Scientist: The target is a HIRAN domain-containing protein from Paenibacillaceae: MGSSGIGSFGDLKTPSNNELCLRTMKEVLLEEVSLSQYFGNHTDVPPKNHPVEVSSSTINGRIVVISSNNLEIIGYMPSRFSYLLGCMKKGHNYVGNVIFSTNVPIPKVMVNLDAN

The starting nanobody, numbered sequentially along its chain, is: DVQLVESGGGLVQPGGSLRLSCAASGFTFSTANMGWFRQAPGKEREFIGAISSTGDNTYYAVSEKGRFTISRDNSKNTLYLQMNSLRPEDTAVYYCAAKVTFTGSVILARYYDYWGQGTLVTVSS

Structure prediction before any mutation:
């Protein structure tokens, strides 16, 4: 319901790369949270609603998500989002918040991110 | 009243270096994330980098990788930007900004609460 069929695509094809740069990313489960700077410093995960943003810098080619409050790395974006590197070079930024996090049975952090 | 006052701008030849300072007053400097931005004529304001309130973490725009260093001295309420290997493309007005809220973003200018007047850096032979 709601947003389905939003795009009358002008040529009836899949979205272009520019359209992908504008998509909201929902329910993204971050990787390597237990090894992150944030977890190392706090022995805990950031709570729901904690502000986050995608770093334009990478670590070993991987896209990281940082806390907007203290600039600590929380985790990595899954590889399916590697296209964001090109988007950020074009000037797109991605900000959002934690929508779910838990320490048990292992640390997990899930975020929503919007293009800006 | 909150004040952020940048200094250290000027004319420098390509390949040169400059160190900008930002003197802060009217708020608790040690609790704010700080950022540097610049605006070249005819262009939108551009994020350069940010530093956490403690100074423990820094974050830089990709375009500034390795040439610029942000630091702060909380005992002097001062933010610094060391700029090396300057290029004509670095010509701009440079702004320091303070983010005292714990919401939003450190990379987006609209989330910064206080702004300096700027200092002009001109890189030209």
């Amino acid at each position: 319901m709601g947003s389905s069929g939003i795009g009358s695509f002008g040529d009836l094809k899949t979205p272009s790369n520019n359209e992908l740069c504008l998509r909201t990313m929902k329910e993204v489960l971050l990787e390597e949270v237990s090894l992150s700077q944030y977890f190392g410093n706090h022995t805990d995960v950031p709570p729901k609603n904690h502000p986050v943003e995608v770093s334009s810098s990478t670590i070993n080619g991987r896209i990281v998500v940082i806390s907007s409050n203290n600039l600590e790395i929380i985790g990595y974006m899954p590889s399916r989002f590697s296209y964001l590197l090109g988007c950020m070079k074009k000037g797109h930024n991605y900000v959002g918040n934690v929508i779910f996090s838990t320490n048990v049975p292992i640390p997990k952090v899930m975020v929503n991110l919007d293009a800006n | 009243d909150v004040q952020l006052v940048e200094s250290g701008g000027g004319l420098v030849q390509p390949g040169g270096s400059l160190r900008l300072s930002c003197a802060a007053s009217g708020f608790t400097f040690s609790t704010a994330n700080m950022g540097w931005f610049r605006q070249a004529p005819g262009k939108e304001r551009e994020f350069i980098g940010a530093i956490s309130s403690t100074g423990d973490n820094t974050y830089y725009a990709v375009s500034e990788k390795g040439r610029f260093t942000i630091s702060r001295d909380n005992s002097k309420n001062t933010l610094y930007l060391q700029m090396n290997s300057l290029r004509p493309e670095d010509t701009a007005v440079y702004y320091c900004a303070a983010k005292v809220t714990f919401t939003g973003s450190v990379i987006l200018a609209r989330y910064y609460d206080y702004w300096g007047q700027g200092t002009l850096v001109t890189v030209s032979s």

Colleague: All the structures and effects on binding discussed here are computed predictions, and none is a measurement.

Scientist: What does I107L do in the binder's CDR3?

Colleague: This candidate is expected to be a weaker binder than the starting design. Like isoleucine, leucine rests against target Glu53 and Asn93 and hydrogen-bonds to Glu53 through its backbone. However, binder Leu108 loses touch with target Val95, and binder Ser52 with target Asn70. The different branching may shift how the binder sits.

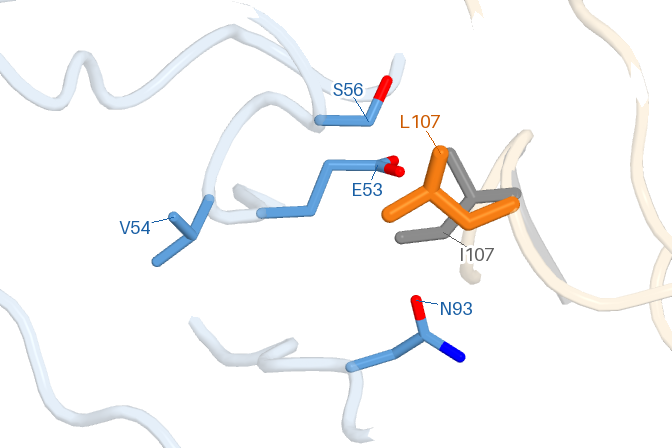
I107L near target Glu53, Ser56 and Asn93, with the old side chain in gray, the new one in orange and target residues in blue. In every panel, a dashed line is a polar contact in that particular model; only those that persist from model to model count as bonds in the text.

Scientist: What about its neighbour, V106K?

Colleague: A far weaker binder is expected. Binder Val106 lies against target Leu71, and its backbone bonds to target Glu53. With lysine, the binder cannot be placed reliably, so the new contacts are unknown. A long, charged side chain probably fits badly against that hydrophobic leucine.

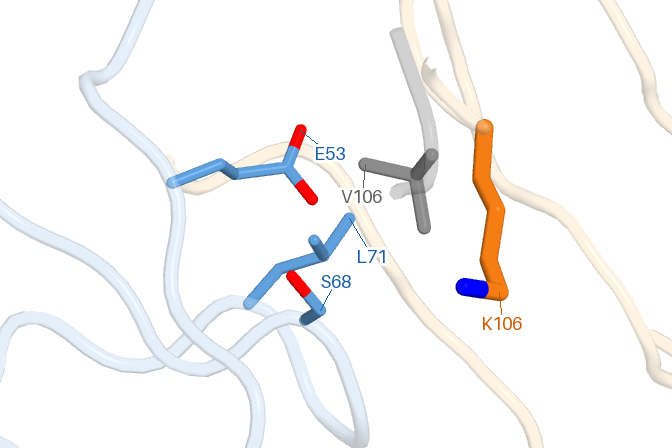
The V106K site with target Glu53, Ser68 and Leu71.

Scientist: And F102L with T103E, also in CDR3?

Colleague: The pair is expected to make a weaker binder. Leucine keeps phenylalanine's contact with target Asn69 and adds a backbone hydrogen bond to it. Binder position 103 only grazes target Pro51 and Asn69 either way. These contacts don't explain the decline, and neither swap can be singled out.

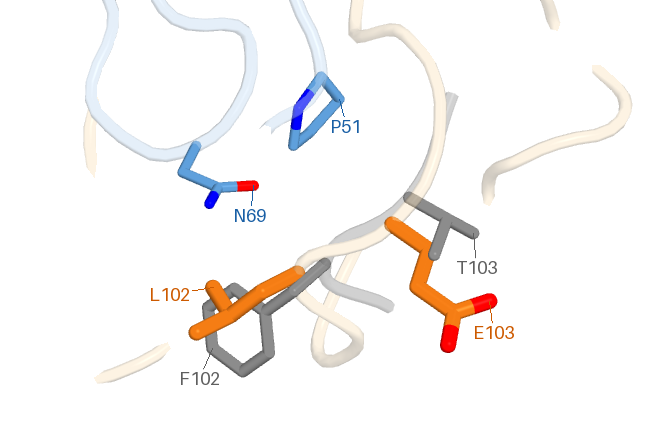
F102L and T103E beside target Pro51 and Asn69.

Scientist: How does S52G fare in CDR2?

Colleague: It is expected to be a weaker binder, so the starting design remains the running best. Serine sits against target Asn70 and Leu71, whereas glycine hardly reaches Leu71. Binder Asn57 also loses its hydrogen bond to the target's Asn70 backbone, suggesting that serine helps position the loop.

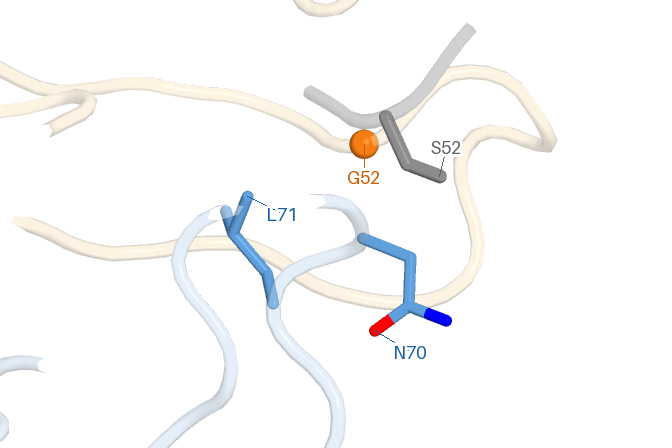
S52G with target Asn70 and Leu71.

Scientist: What happens with Y59Q in CDR2 plus F102K in CDR3?

Colleague: This candidate is expected to be a stronger binder and becomes the running best, carrying both swaps forward. Glutamine preserves tyrosine's packing against target Ser55 and Ile66 and its bond to the target's Ser56 backbone. It adds a hydrogen bond to Ser55 and contact with target Leu71, so a flexible amide may suit this partly polar patch. Binder Lys102 merely brushes target Pro51, Ser68 and Asn69, where phenylalanine lay against Asn69. This comparison alone cannot divide the credit.

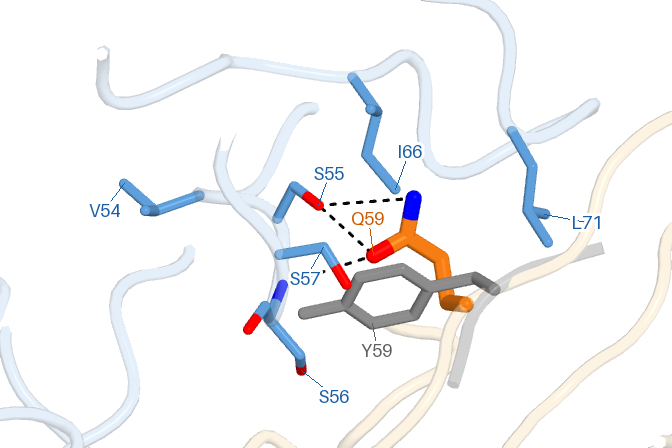
Y59Q among target Ser55, Ser56, Ile66 and Leu71.

Scientist: What does G104A do in CDR3?

Colleague: The expectation is an about equally strong binder, and the swap isn't kept. Both glycine and alanine bond to target Ser68 through their backbone, so there seems to be room for a methyl group but little to gain from it.

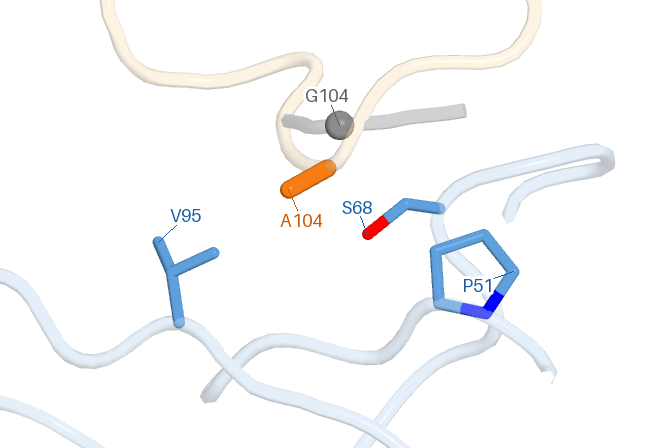
G104A near target Pro51, Ser68 and Val95.

Scientist: And L108F, further along that loop?

Colleague: It is expected to give a weaker binder. In the running best, leucine touches target Asn93, Val95 and Asn116, while phenylalanine misses Asn93. New contacts appear elsewhere, including binder Val62 against target Met88, but binder Gln59 lets go of target Ser55, and binder Gly104 loses its bond to target Ser68. The bulkier ring may be shifting the interface.

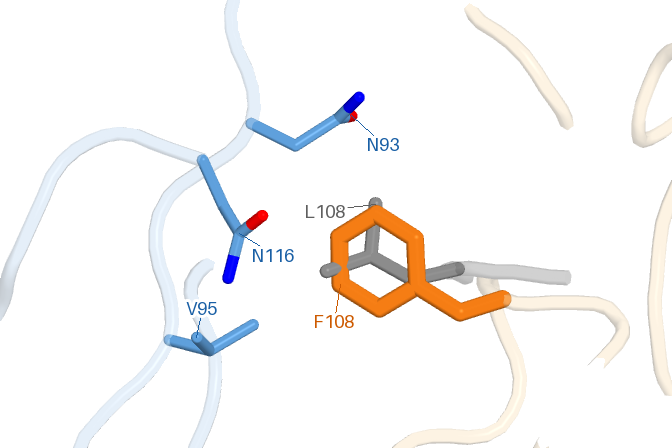
L108F with target Asn93, Val95 and Asn116.

Scientist: Suppose it is L108Y, together with I51H in CDR2?

Colleague: Again a weaker binder is expected. Binder position 51 scarcely meets target Leu71 with either side chain. Tyrosine touches target Val95 and Asn116 and hydrogen-bonds to the latter, but gives up leucine's contact with target Asn93. Despite gains elsewhere, the same bonds to target Ser55 and Ser68 disappear as with phenylalanine. That points to aromatic bulk, although I51H could contribute.

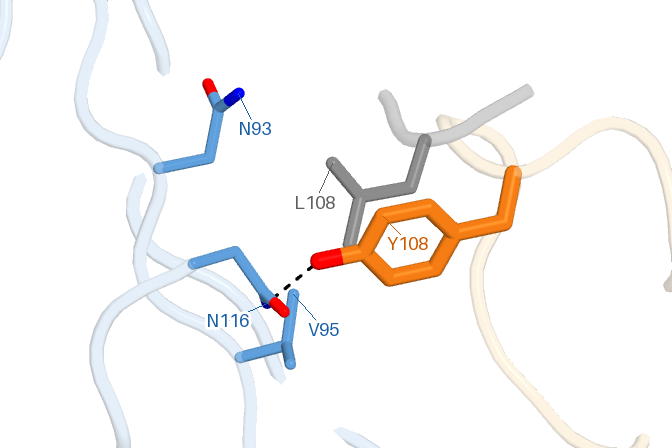
L108Y with target Asn93, Val95 and Asn116.

Scientist: What comes of R110Q in CDR3?

Colleague: This candidate is expected to be a comparable binder, leaving the running best unchanged. Arginine hydrogen-bonds to target Asn116, while glutamine finds no lasting partner. Binder Leu108 also loses target Asn93, and the backbone of binder Tyr60 gains a bond to target Ser56. The arginine's bond appears dispensable, or its loss is offset.

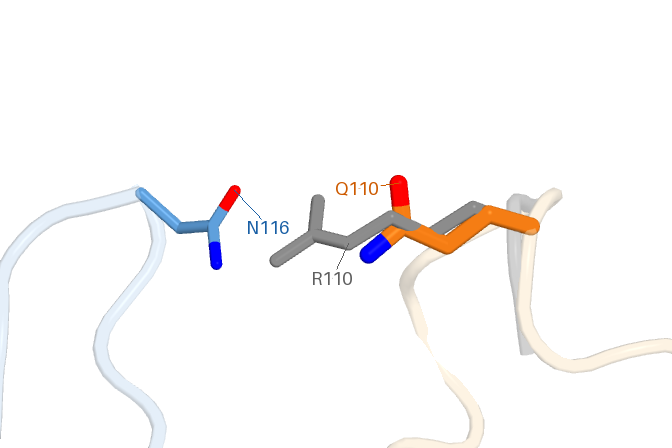
R110Q beside target Asn116.

Scientist: How about Q59Y combined with G104A?

Colleague: Together they are expected to yield a weaker binder. Tyrosine bonds to the backbone of target Val54 and Ser56, but lacks glutamine's hydrogen bond to target Ser55 and contact with target Leu71. Alanine only skims target Pro51 and Ser68, without glycine's backbone bond. Since G104A alone makes little difference, the return to tyrosine is the likely cause.

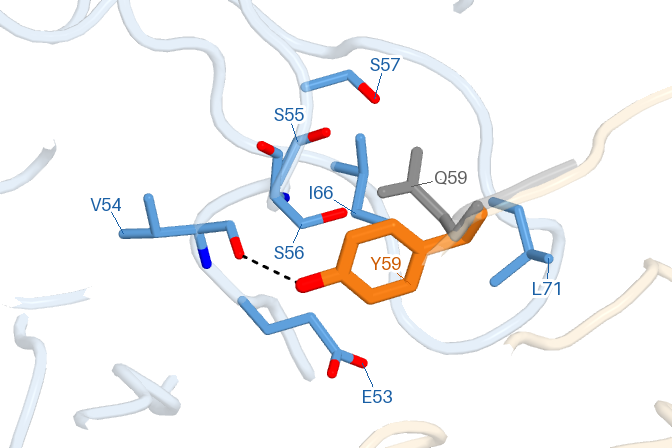
Q59Y among target Val54, Ser55, Ser56, Ile66 and Leu71.

Scientist: What about S105D and I107M in CDR3?

Colleague: That candidate is expected to be a much weaker binder. Serine hydrogen-bonds to target Glu53, whereas aspartate, though still touching target Val95, puts a negative charge beside that glutamate. Methionine touches target Ser56 and Asn93 but loses isoleucine's packing and backbone bond with Glu53. Charge repulsion is a plausible cause, but the two swaps aren't separated.

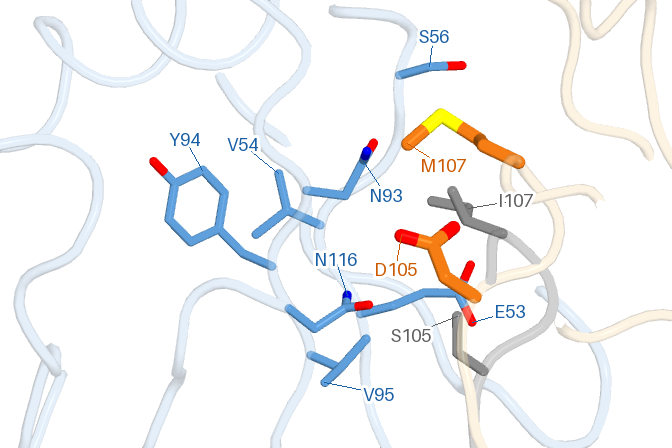
S105D and I107M near target Glu53, Ser56, Asn93 and Val95.

Scientist: What does S52G do with Y59Q and F102K in place?

Colleague: Here too, a weaker binder is expected. Serine now has only marginal contact with target Asn70 and Leu71, and glycine only with Leu71. Further away, binder Leu108 loses target Val95, and binder Arg110 loses its bond to target Asn116. In both backgrounds, glycine may make CDR2 too flexible.

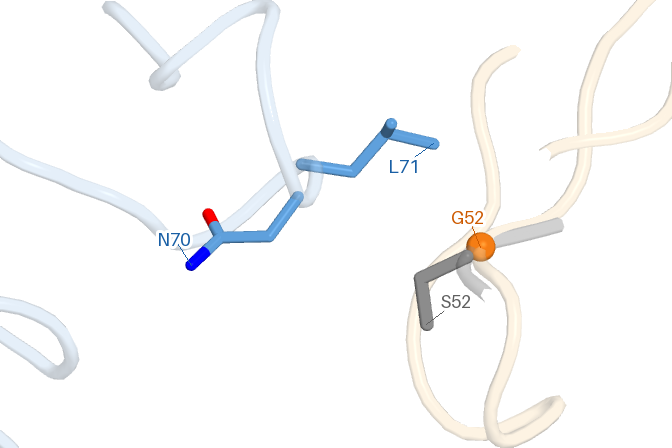
S52G beside target Asn70 and Leu71.

Scientist: And K99Q, near the start of CDR3?

Colleague: The result is expected to be a stronger binder, so K99Q joins the running best. Lysine has no stable contact with the target, and glutamine only just reaches target Ser68. However, binder Asn33 in CDR1 gains a hydrogen bond to that serine's backbone, and binder Tyr60 gains a backbone bond to target Ser56. The latter also appears in candidates that fare worse, so it can't be the whole explanation. The benefit is probably indirect, perhaps through how the loops settle without the charge.

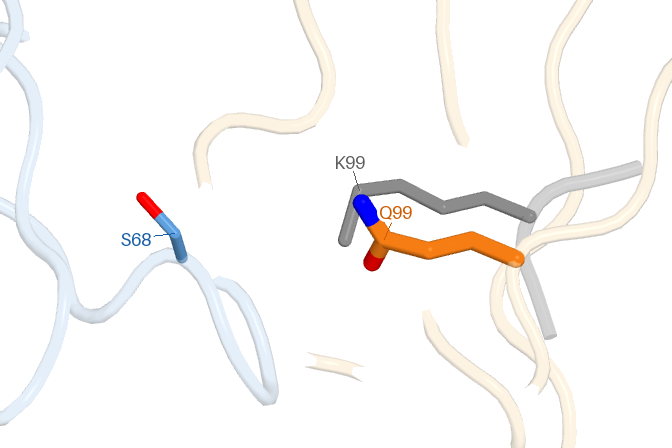
K99Q near target Ser68.

Scientist: How does N57D fare in CDR2?

Colleague: It is expected to make a far weaker binder. Asparagine hydrogen-bonds to target Gln37 and the backbone of target Asn70, and leans on target Leu71. No dependable bound arrangement emerges with aspartate. It is similar in size, but carries a charge and cannot donate hydrogen bonds from its side chain, which may undo those interactions.

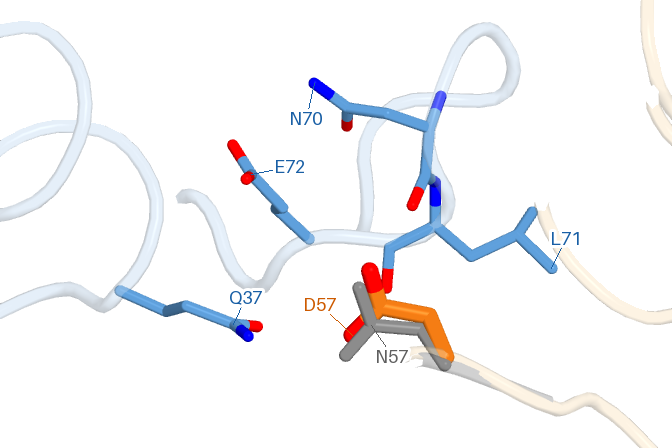
N57D laid onto the earlier design's pose, with target Gln37, Asn70, Leu71 and Glu72.

Scientist: What does I107H do in CDR3?

Colleague: A stronger binder is expected, and it becomes the running best. Just before this swap, isoleucine rests against target Asn93 and Val95. Histidine keeps Asn93, touches target Ser56, and hydrogen-bonds to both Ser56 and target Glu53, although it and binder Leu108 no longer pack against Val95. Its ring can apparently use polar partners that isoleucine, leucine and methionine side chains cannot.

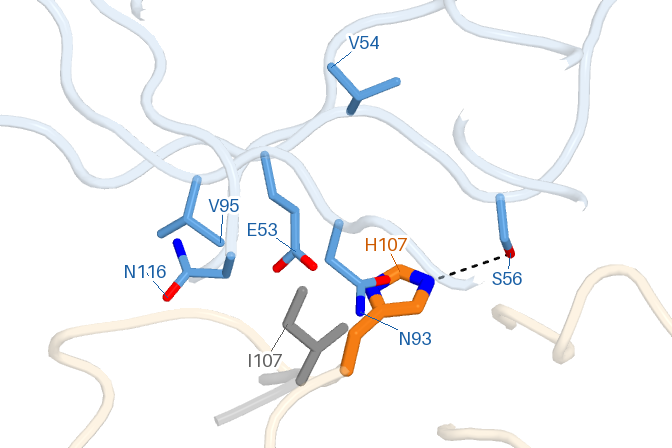
I107H among target Glu53, Ser56, Asn93 and Val95.

Scientist: Which design is best overall?

Colleague: The one carrying Y59Q, K99Q, F102K and I107H, which has a confidently modelled interface and is expected to be a far stronger binder than the start. Its sequence is: DVQLVESGGGLVQPGGSLRLSCAASGFTFSTANMGWFRQAPGKEREFIGAISSTGDNTQYAVSEKGRFTISRDNSKNTLYLQMNSLRPEDTAVYYCAAQVTKTGSVHLARYYDYWGQGTLVTVSS

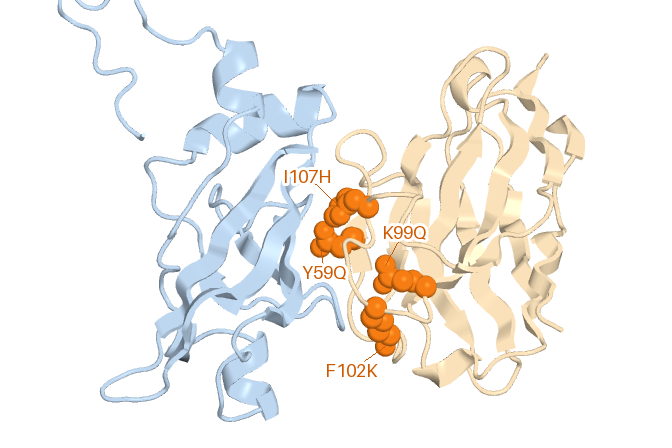
The final complex, with the target in pale blue, the binder in pale orange and side chains that differ from the start as orange spheres.

Scientist: So what does this target want from a binder?

Colleague: The predictions favor hydrogen-bonding side chains around modest hydrophobic contacts. In the binder's CDR3, Ser105, His107 and the Val106 backbone engage target Glu53, while the valine side chain covers target Leu71. In CDR2, neutral amides are preferred: Asn57 for target Gln37 and Asn70, and Gln59 for target Ser55 and Ser56. Binder Ser52, Gln99 and Leu108 are worth keeping. Binder positions 104 and 110 tolerate alanine and glutamine respectively, and the contribution of Lys102 is unresolved.

The predictions argue against glycine at binder position 52, aspartate at 57, lysine at 106, leucine at 107 and aromatic bulk at 108, and probably against a negative charge facing target Glu53.